The target was a DUF4864 domain-containing protein from Cyanophyceae.

Target sequence: MEATDNDFIAIRSVIERQLAAFQKDDAQTAFALASPGIREQFQNADNFMRMVSISYPAVYRPRSVFFEKITTIQDNITQPVLLLAPDGKPLRALYFMEKQQDESWKINGCILVSVEAETI

Starting binder sequence: QKKYKSEKEQIEFIVEHLKVLAKNSNGKVRKKIEKVIKKAEGGKLTARQLAKLAFQFRFAPVENLDLLKDQ

Here is the predicted structure of the unmutated complex.
Amino acid sequence: MEATDNDFIAIRSVIERQLAAFQKDDAQTAFALASPGIREQFQNADNFMRMVSISYPAVYRPRSVFFEKITTIQDNITQPVLLLAPDGKPLRALYFMEKQQDESWKINGCILVSVEAETI
Amino acid sequence: QKKYKSEKEQIEFIVEHLKVLAKNSNGKVRKKIEKVIKKAEGGKLTARQLAKLAFQFRFAPVENLDLLKDQ
């Protein structure tokens, strides 16, 4: 499965809209951008928002957001996004994306990876 | 220049997040996550094994990406 230039634009839009929804505490919008599998897993938007706010502060309240080059991890189209957590710690969010039957994209998972800071 | 957390610390880091994930998941997924937590706390999983299992639940923090790579 390969992503096109149009896919990158669409995927970025979905992630930006979800990040904006978190910042407004708009649980319904944030949950609607998640895949059917995530929606079944959490059952409702409040459960989903609670998990994100407790366990994913860099996604919930990023101080900065930088989109990196789309890649594939274990056959999943993956959008890496460099986030600055509220405490200033850099993290890389790996957003696993799922294309729907209507060609729209949903977020199907997010793995946070610690980022090394390097001196130039 | 950077040192990762020990394997024990990485396991504890992932288990902490899995506990929050399980609490907010439906009962079927919750039971699956709880079985994984039990194995991890019982010393039955390496950090790599735990990270791969956590990835199947769509959400996990990992210390480094190498934990998700195949061997």

All structures and outcomes described here were predicted by a structural model, and none was verified by experiment.

The first mutant carried Asn24Phe, in the binder's first helix. Asn24 had rested against target Phe42, Asn47 and Arg50, forming a hydrogen bond with the arginine. The modelled interaction got stronger. Phe24 gave up the hydrogen bond but kept those neighbours and also reached target Met51 and Ile54, so its ring probably covered this largely hydrophobic patch better than a small amide could. This mutant became the current lead.

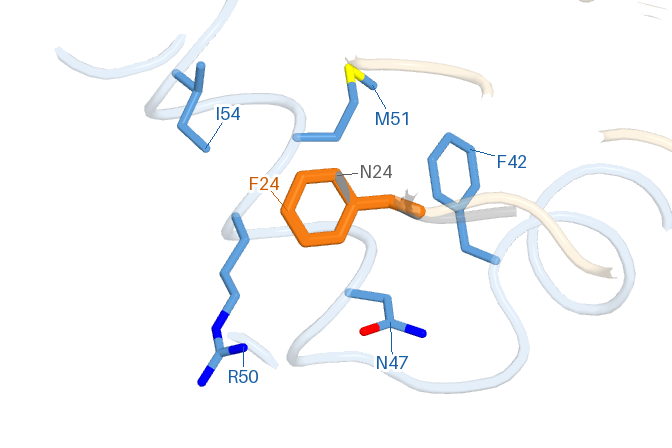
Asn24Phe beside target Phe42, Arg50, Met51 and Ile54, with the old side chain in gray, the new one in orange and target residues in blue. Here and below, any dashes link polar atoms that lie close in one sampled model; the text counts only contacts that most of the models share.

Arg58His + Glu63Gly altered two binder loop positions. Arg58 had touched target Gly37, Ile38 and Asn108 and formed hydrogen bonds with Gln41, Asn108 and the Cys110 backbone, while binder Glu63 had bonded to target Ser114. Predicted affinity was lower than for the current lead. His58 no longer reached target Gly37 or Gln41, and binder Val62 lost its backbone bond to target Ser114. A flexible glycine may have loosened the adjoining strand, but the mutations' effects could not be separated.

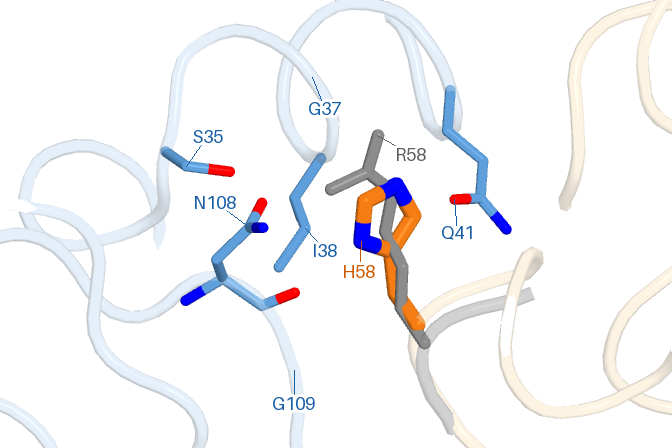
Arg58His with target Gly37, Ile38, Gln41 and Asn108.

Ser25Gln replaced a loop residue, just past the binder's first helix, that had only grazed target Gln41 and Gln43. The mutant scored level with the current lead and was not kept. Gln25 formed a hydrogen bond with target Gln41 and lay against Phe42, gains perhaps offset by lost contacts with target Ser55 and Ser114 elsewhere.

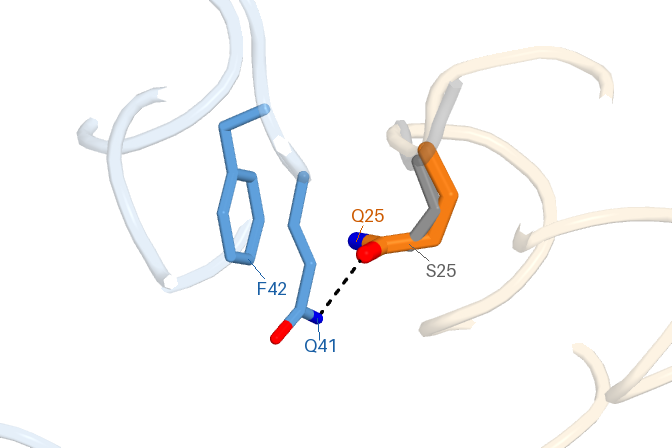
Ser25Gln with target Gln41 and Phe42.

Ser25Asp + Arg58Ile changed both the serine near target Gln41 and the arginine that had bonded to target Gln41 and Asn108. The pair was predicted to weaken binding greatly. The binder could no longer be placed reliably on the target, leaving no contacts from which to judge either mutation.

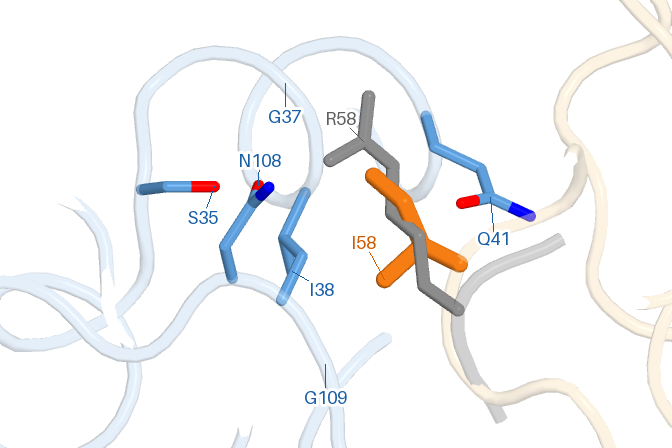
Arg58Ile with target Gly37, Ile38, Gln41 and Asn108.

Phe24Trp enlarged the ring lying on target Phe42, Asn47, Arg50, Met51 and Ile54. Predicted affinity was essentially unchanged, and Phe24 stayed. Tryptophan covered the same patch except for Ile54, suggesting that either aromatic residue suited the site and that extra bulk added little.

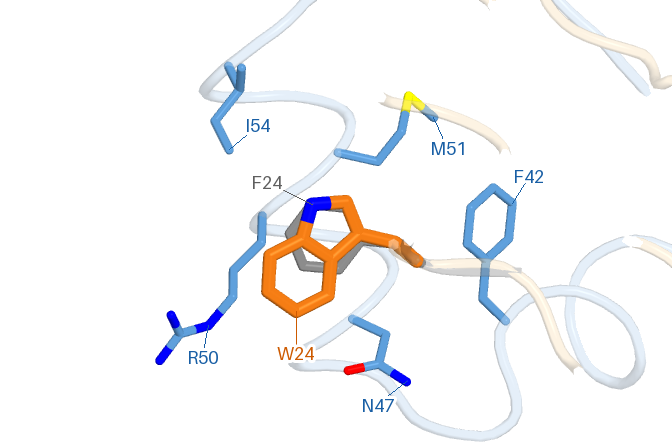
Phe24Trp with target Phe42, Asn47, Arg50, Met51 and Ile54.

Ser25Asp was next made alone, at the serine that skimmed target Gln41 and Gln43. It scored far below the current lead, again without a dependable model of the complex. This mutation was therefore enough to account for the earlier double mutant's result. Since neutral glutamine had been tolerated, the negative charge was a plausible cause, perhaps through repulsion from nearby target Glu40.

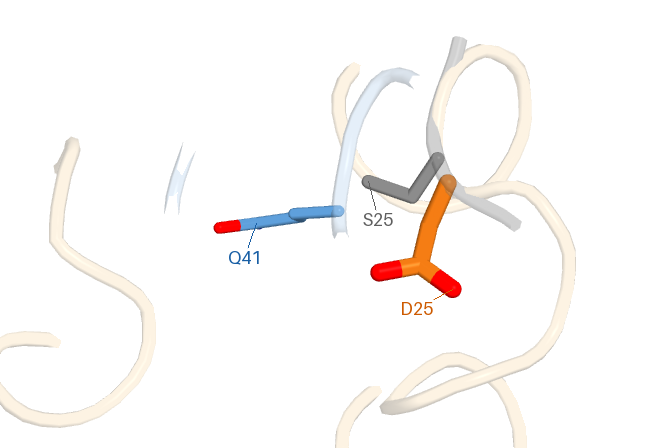
Ser25Asp beside target Gln41.

Phe59Ile fell in the binder's strand, where the phenylalanine had nestled among target Ile38, Phe42, Phe48, Met51, Tyr56 and Cys110. The modelled interaction got weaker. Isoleucine fell short of Phe48 and Cys110, and binder Phe57 lost its backbone hydrogen bond to target Gln41. Although hydrophobic, the shorter, branched side chain probably fitted this pocket poorly.

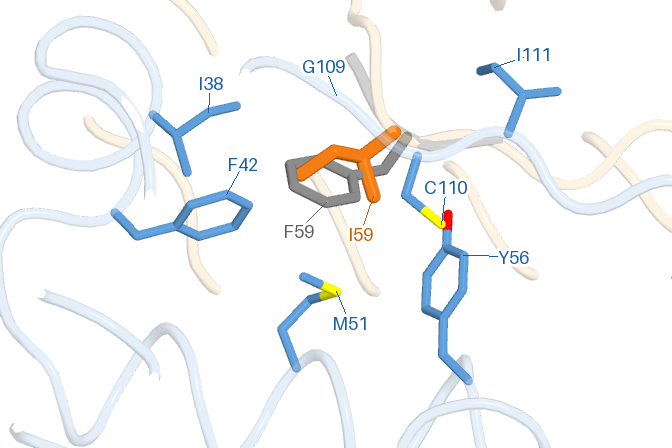
Phe59Ile with target Ile38, Phe42, Met51, Tyr56 and Cys110.

Ala60Tyr changed the next strand residue, whose backbone had formed hydrogen bonds with target Tyr56 and Leu112. It was predicted to weaken binding. Tyr60 kept those bonds and added contact with target Ile111, but binder His17 lost interactions with target Ser55 and Tyr56, and binder Glu63 its bond to target Ser114. Accommodating the large ring may have shifted other parts of the interface.

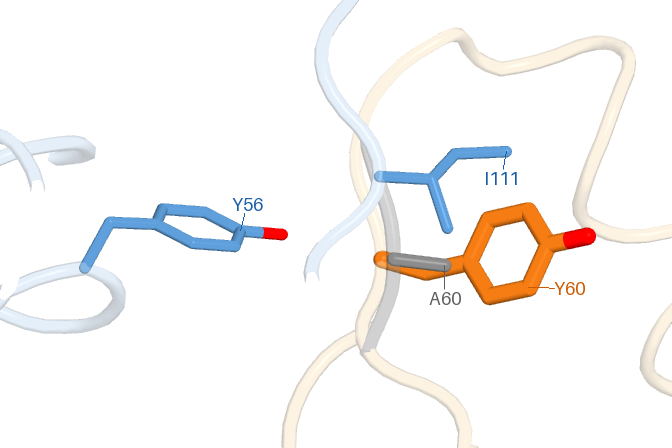
Ala60Tyr with target Tyr56 and Ile111.

Phe13Leu + Pro61Thr + Glu63Asp spanned the binder's first helix, its strand and the following loop. Phe13 had made no lasting contact with the target, Pro61 had brushed target Tyr56 and Leu112, and Glu63 had bonded to target Ser114. Predicted affinity was higher, and all three mutations joined Asn24Phe in the current lead. Thr61 settled against target Leu112 and binder Ala60 against target Ile111, whereas Leu13 stayed out of contact and Asp63 only skimmed the target. Threonine suits an extended strand better than proline does, which offered a likely explanation, although no mutation's share was isolated.

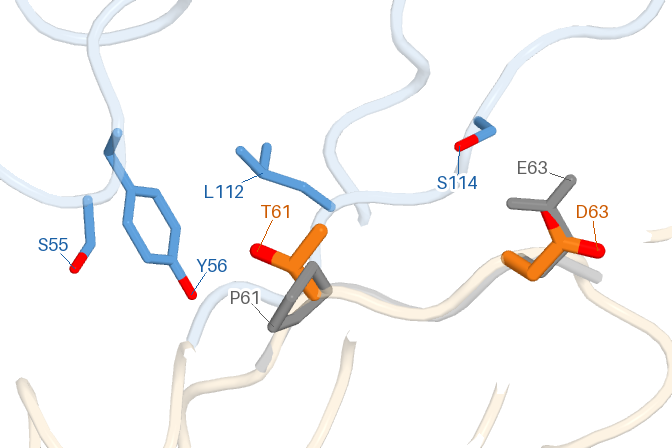
Pro61Thr and Glu63Asp with target Tyr56, Leu112 and Ser114.

Phe55Leu + Phe59Met replaced two binder rings. Phe55, in the third helix, had lain on target Gln74, Phe96 and Ile111, and Phe59 had occupied the pocket around target Phe42. The modelled interaction was about as strong as before, and the pair was not retained. Leu55 still touched target Phe96 and Ile111, and Met59 touched target Phe42, Met51 and Tyr56. Flexible methionine may have adapted to the pocket better than isoleucine had, though the contacts alone did not explain the difference.

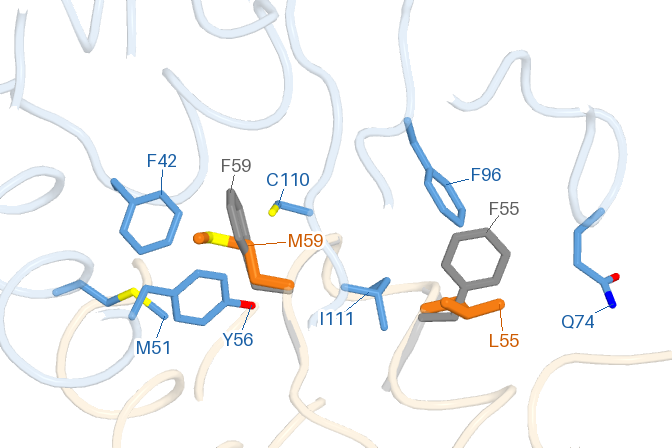
Phe55Leu + Phe59Met with target Phe42, Met51, Tyr56, Phe96 and Ile111.

Arg58Gly + Phe59Pro + Ala60Phe rewrote a stretch that had touched target Gly37, Ile38 and Asn108, filled the hydrophobic pocket and paired with the target backbone at Cys110 and Leu112. Predicted affinity was much lower. Gly58 lost the bond to target Cys110, Pro59 retained only target Tyr56, and Phe60 stayed against target Ile111 and Leu112. Proline lacks a backbone amide hydrogen and has little reach, so it may have both distorted the strand and emptied the pocket, though the other mutations could have contributed.

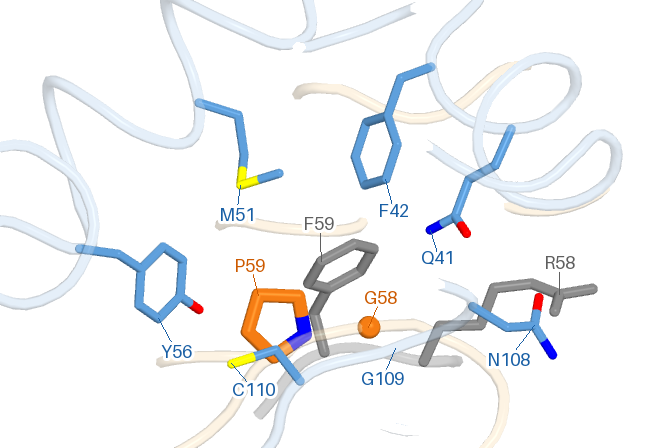
Arg58Gly and Phe59Pro with target Phe42, Met51, Tyr56, Asn108 and Cys110.

Arg58Gly alone removed the side chain that had lain along target Gly37, Ile38 and Asn108. This mutant scored about the same as the current lead, which was retained. Glycine preserved the backbone hydrogen bond to target Cys110, implying that the arginine side chain was dispensable despite its contacts. The preceding loss thus probably depended on the changes at binder positions 59 and 60.

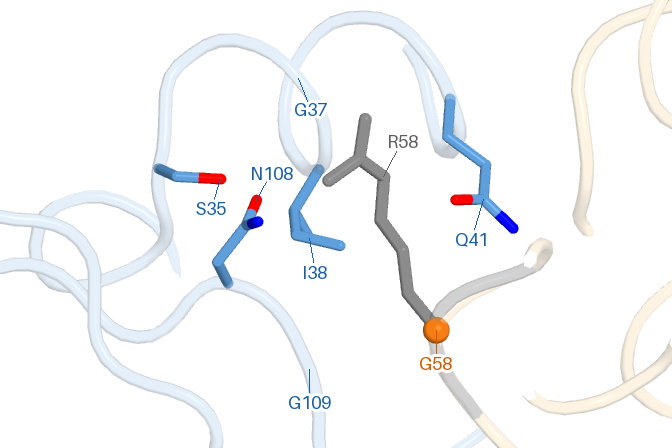
Arg58Gly with target Gly37, Ile38 and Asn108.

Arg58Ala + Leu65Pro shortened the same arginine and replaced a loop leucine that had lightly touched target Ile73, Leu94 and Val113. The modelled interaction got far weaker. Ala58 kept its backbone bond and Pro65 met target Val113, but binder Val62 lost its hold on target Val113 and Ser114, with binder Asp63 bonding to that serine instead. Given the tolerance for glycine at position 58, the likelier cause was proline rearranging the end of the strand.

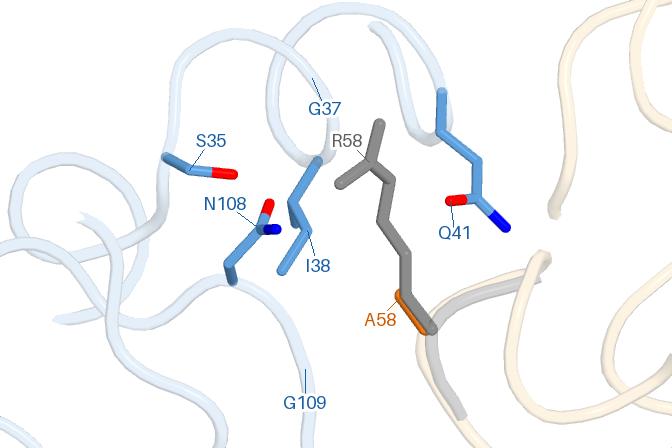
Arg58Ala with target Gly37, Ile38 and Asn108.

Asp63Gln exchanged a binder loop residue that had made only glancing contact with target Val113 and Ser114. The mutant scored below the current lead. Glutamine touched the same residues just as lightly, while distant binder Ser25 lost a hydrogen bond to target Gln41. The local contacts did not explain the preference for aspartate.

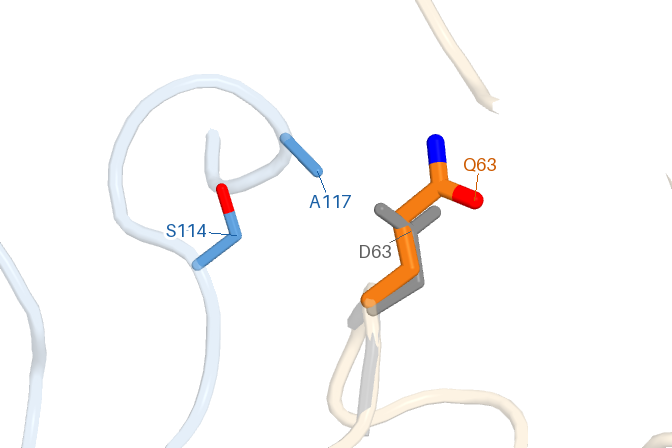
Asp63Gln with target Ser114 and Ala117.

Lys23Glu + Lys52Gln replaced two binder lysines. Lys23, in the first helix, had no persistent partner on the target, and Lys52, in the third, had scarcely reached target Gln74. The pair was predicted to strengthen binding and was carried into the current lead. Gln52 formed a hydrogen bond with target Gln74, while Glu23 remained out of contact. Amides can both donate and accept hydrogen bonds, making this pairing a plausible source of the gain, but the change in overall charge could also have mattered.

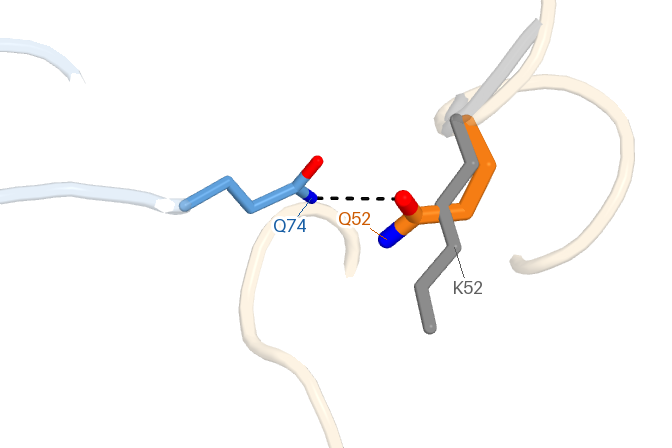
Lys52Gln beside target Gln74.

Phe24Val put a small hydrophobic side chain in place of the ring spanning target Phe42, Asn47, Arg50, Met51 and Ile54. Predicted affinity was lower. Valine missed Arg50 and Ile54, and binder Leu21 parted from target Met51. Together with the tryptophan result, this suggested that the patch called for the breadth of an aromatic ring.

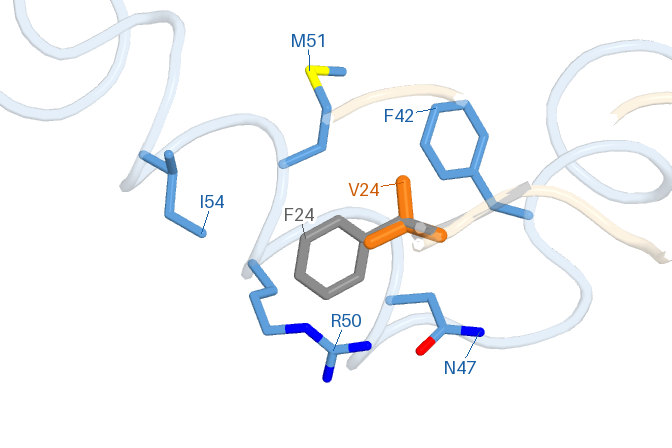
Phe24Val with target Phe42, Arg50, Met51 and Ile54.

Ala60Ile + Leu68Pro changed two binder residues that had both touched target Ile111. The Ala60 backbone had bonded to target Tyr56 and Leu112, and that of Leu68, in the terminal loop, to target Gln74. The mutant scored far below the current lead. Ile60 kept the alanine's contacts, but Pro68 merely rested on target Gln74, and binder Gln52 lost its bond to that residue too. Proline's inability to donate a backbone hydrogen bond and crowding at position 60 were both possible causes.

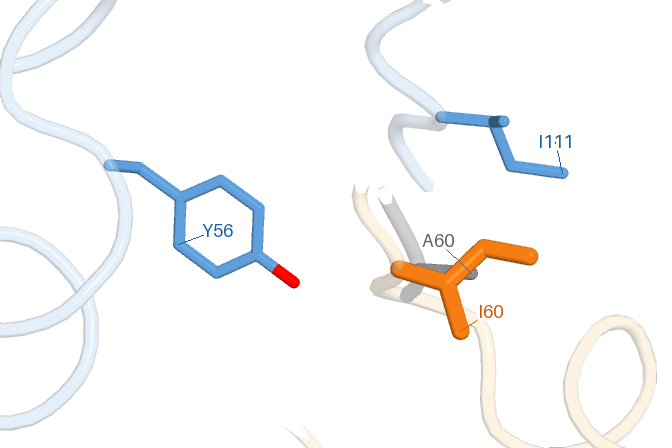
Ala60Ile with target Tyr56 and Ile111.

Arg58Leu introduced a hydrophobic residue where arginine had met target Gly37, Ile38 and Asn108. Predicted affinity hardly moved, and the current lead stood. Leucine leaned on target Phe96 and Asn108 and kept the backbone bond to Cys110, again suggesting that the main chain mattered more here than the side chain.

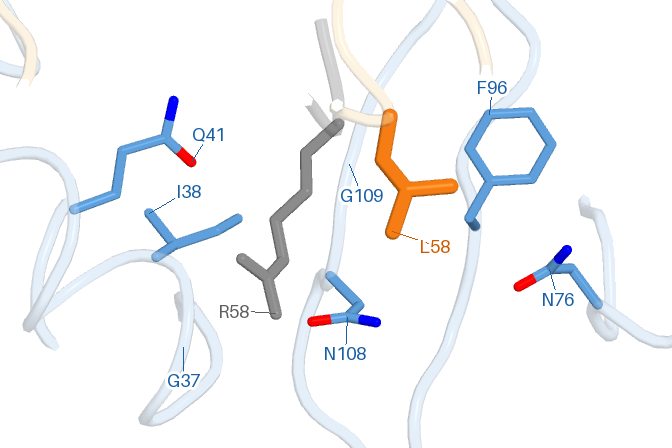
Arg58Leu with target Gly37, Ile38, Phe96 and Asn108.

Phe24Ile + Asp63Trp + Leu68Thr altered the ring on the target's helical patch, the aspartate near target Ser114 and the leucine that had engaged target Gln74 and Ile111. The combination was predicted to weaken binding sharply. Ile24 held only target Phe42 and Met51, Trp63 lay on target Ser114, and Thr68 just brushed target Ile73. The hydrogen bonds from binder positions 52 and 68 to target Gln74 disappeared. Losses at separate sites probably added up, with no single mutation shown to be responsible.

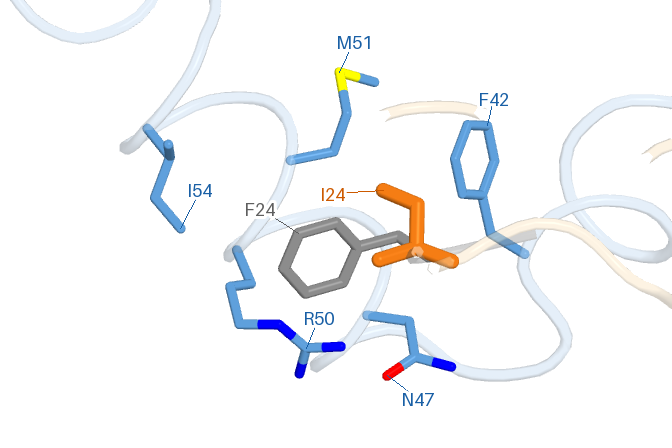
Phe24Ile with target Phe42, Asn47, Arg50, Met51 and Ile54.

The best design overall carried Phe13Leu + Lys23Glu + Asn24Phe + Lys52Gln + Pro61Thr + Glu63Asp. It scored far above the starting binder, and its interface was predicted with confidence.

Final binder sequence: QKKYKSEKEQIELIVEHLKVLAEFSNGKVRKKIEKVIKKAEGGKLTARQLAQLAFQFRFATVDNLDLLKDQ

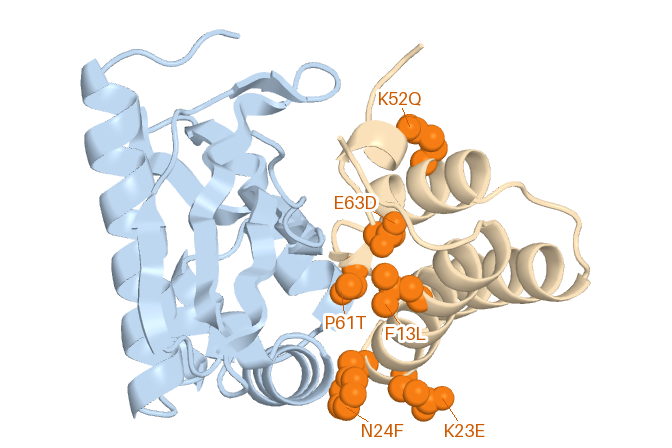
The final complex, with the target in pale blue, the binder in pale orange and side chains that differ from the start as orange spheres.

The predictions favored a binder that covered the hydrophobic surface around target Phe42 and Met51, using an aromatic ring at position 24 and phenylalanine at position 59. Binder Phe55 covered target Phe96 and Ile111, and leucine there was tolerated together with methionine at 59. They also favored backbone pairing from binder positions 58, 60 and 62 to target Cys110, Leu112 and Ser114. Along that stretch, the side chain at 58 could vary, whereas small alanine did best at 60. Binder Thr61, Asp63 and Gln52 each arrived in a favorable combination, with Gln52 joining the Leu68 backbone in bonding to target Gln74.

The predictions disfavored short, branched side chains at binder positions 24 and 59, aspartate at 25, bulk at 60 and glutamine in place of Asp63. Every mutant that placed proline at 59, 65 or 68 also scored far below the current lead, although each carried other mutations as well.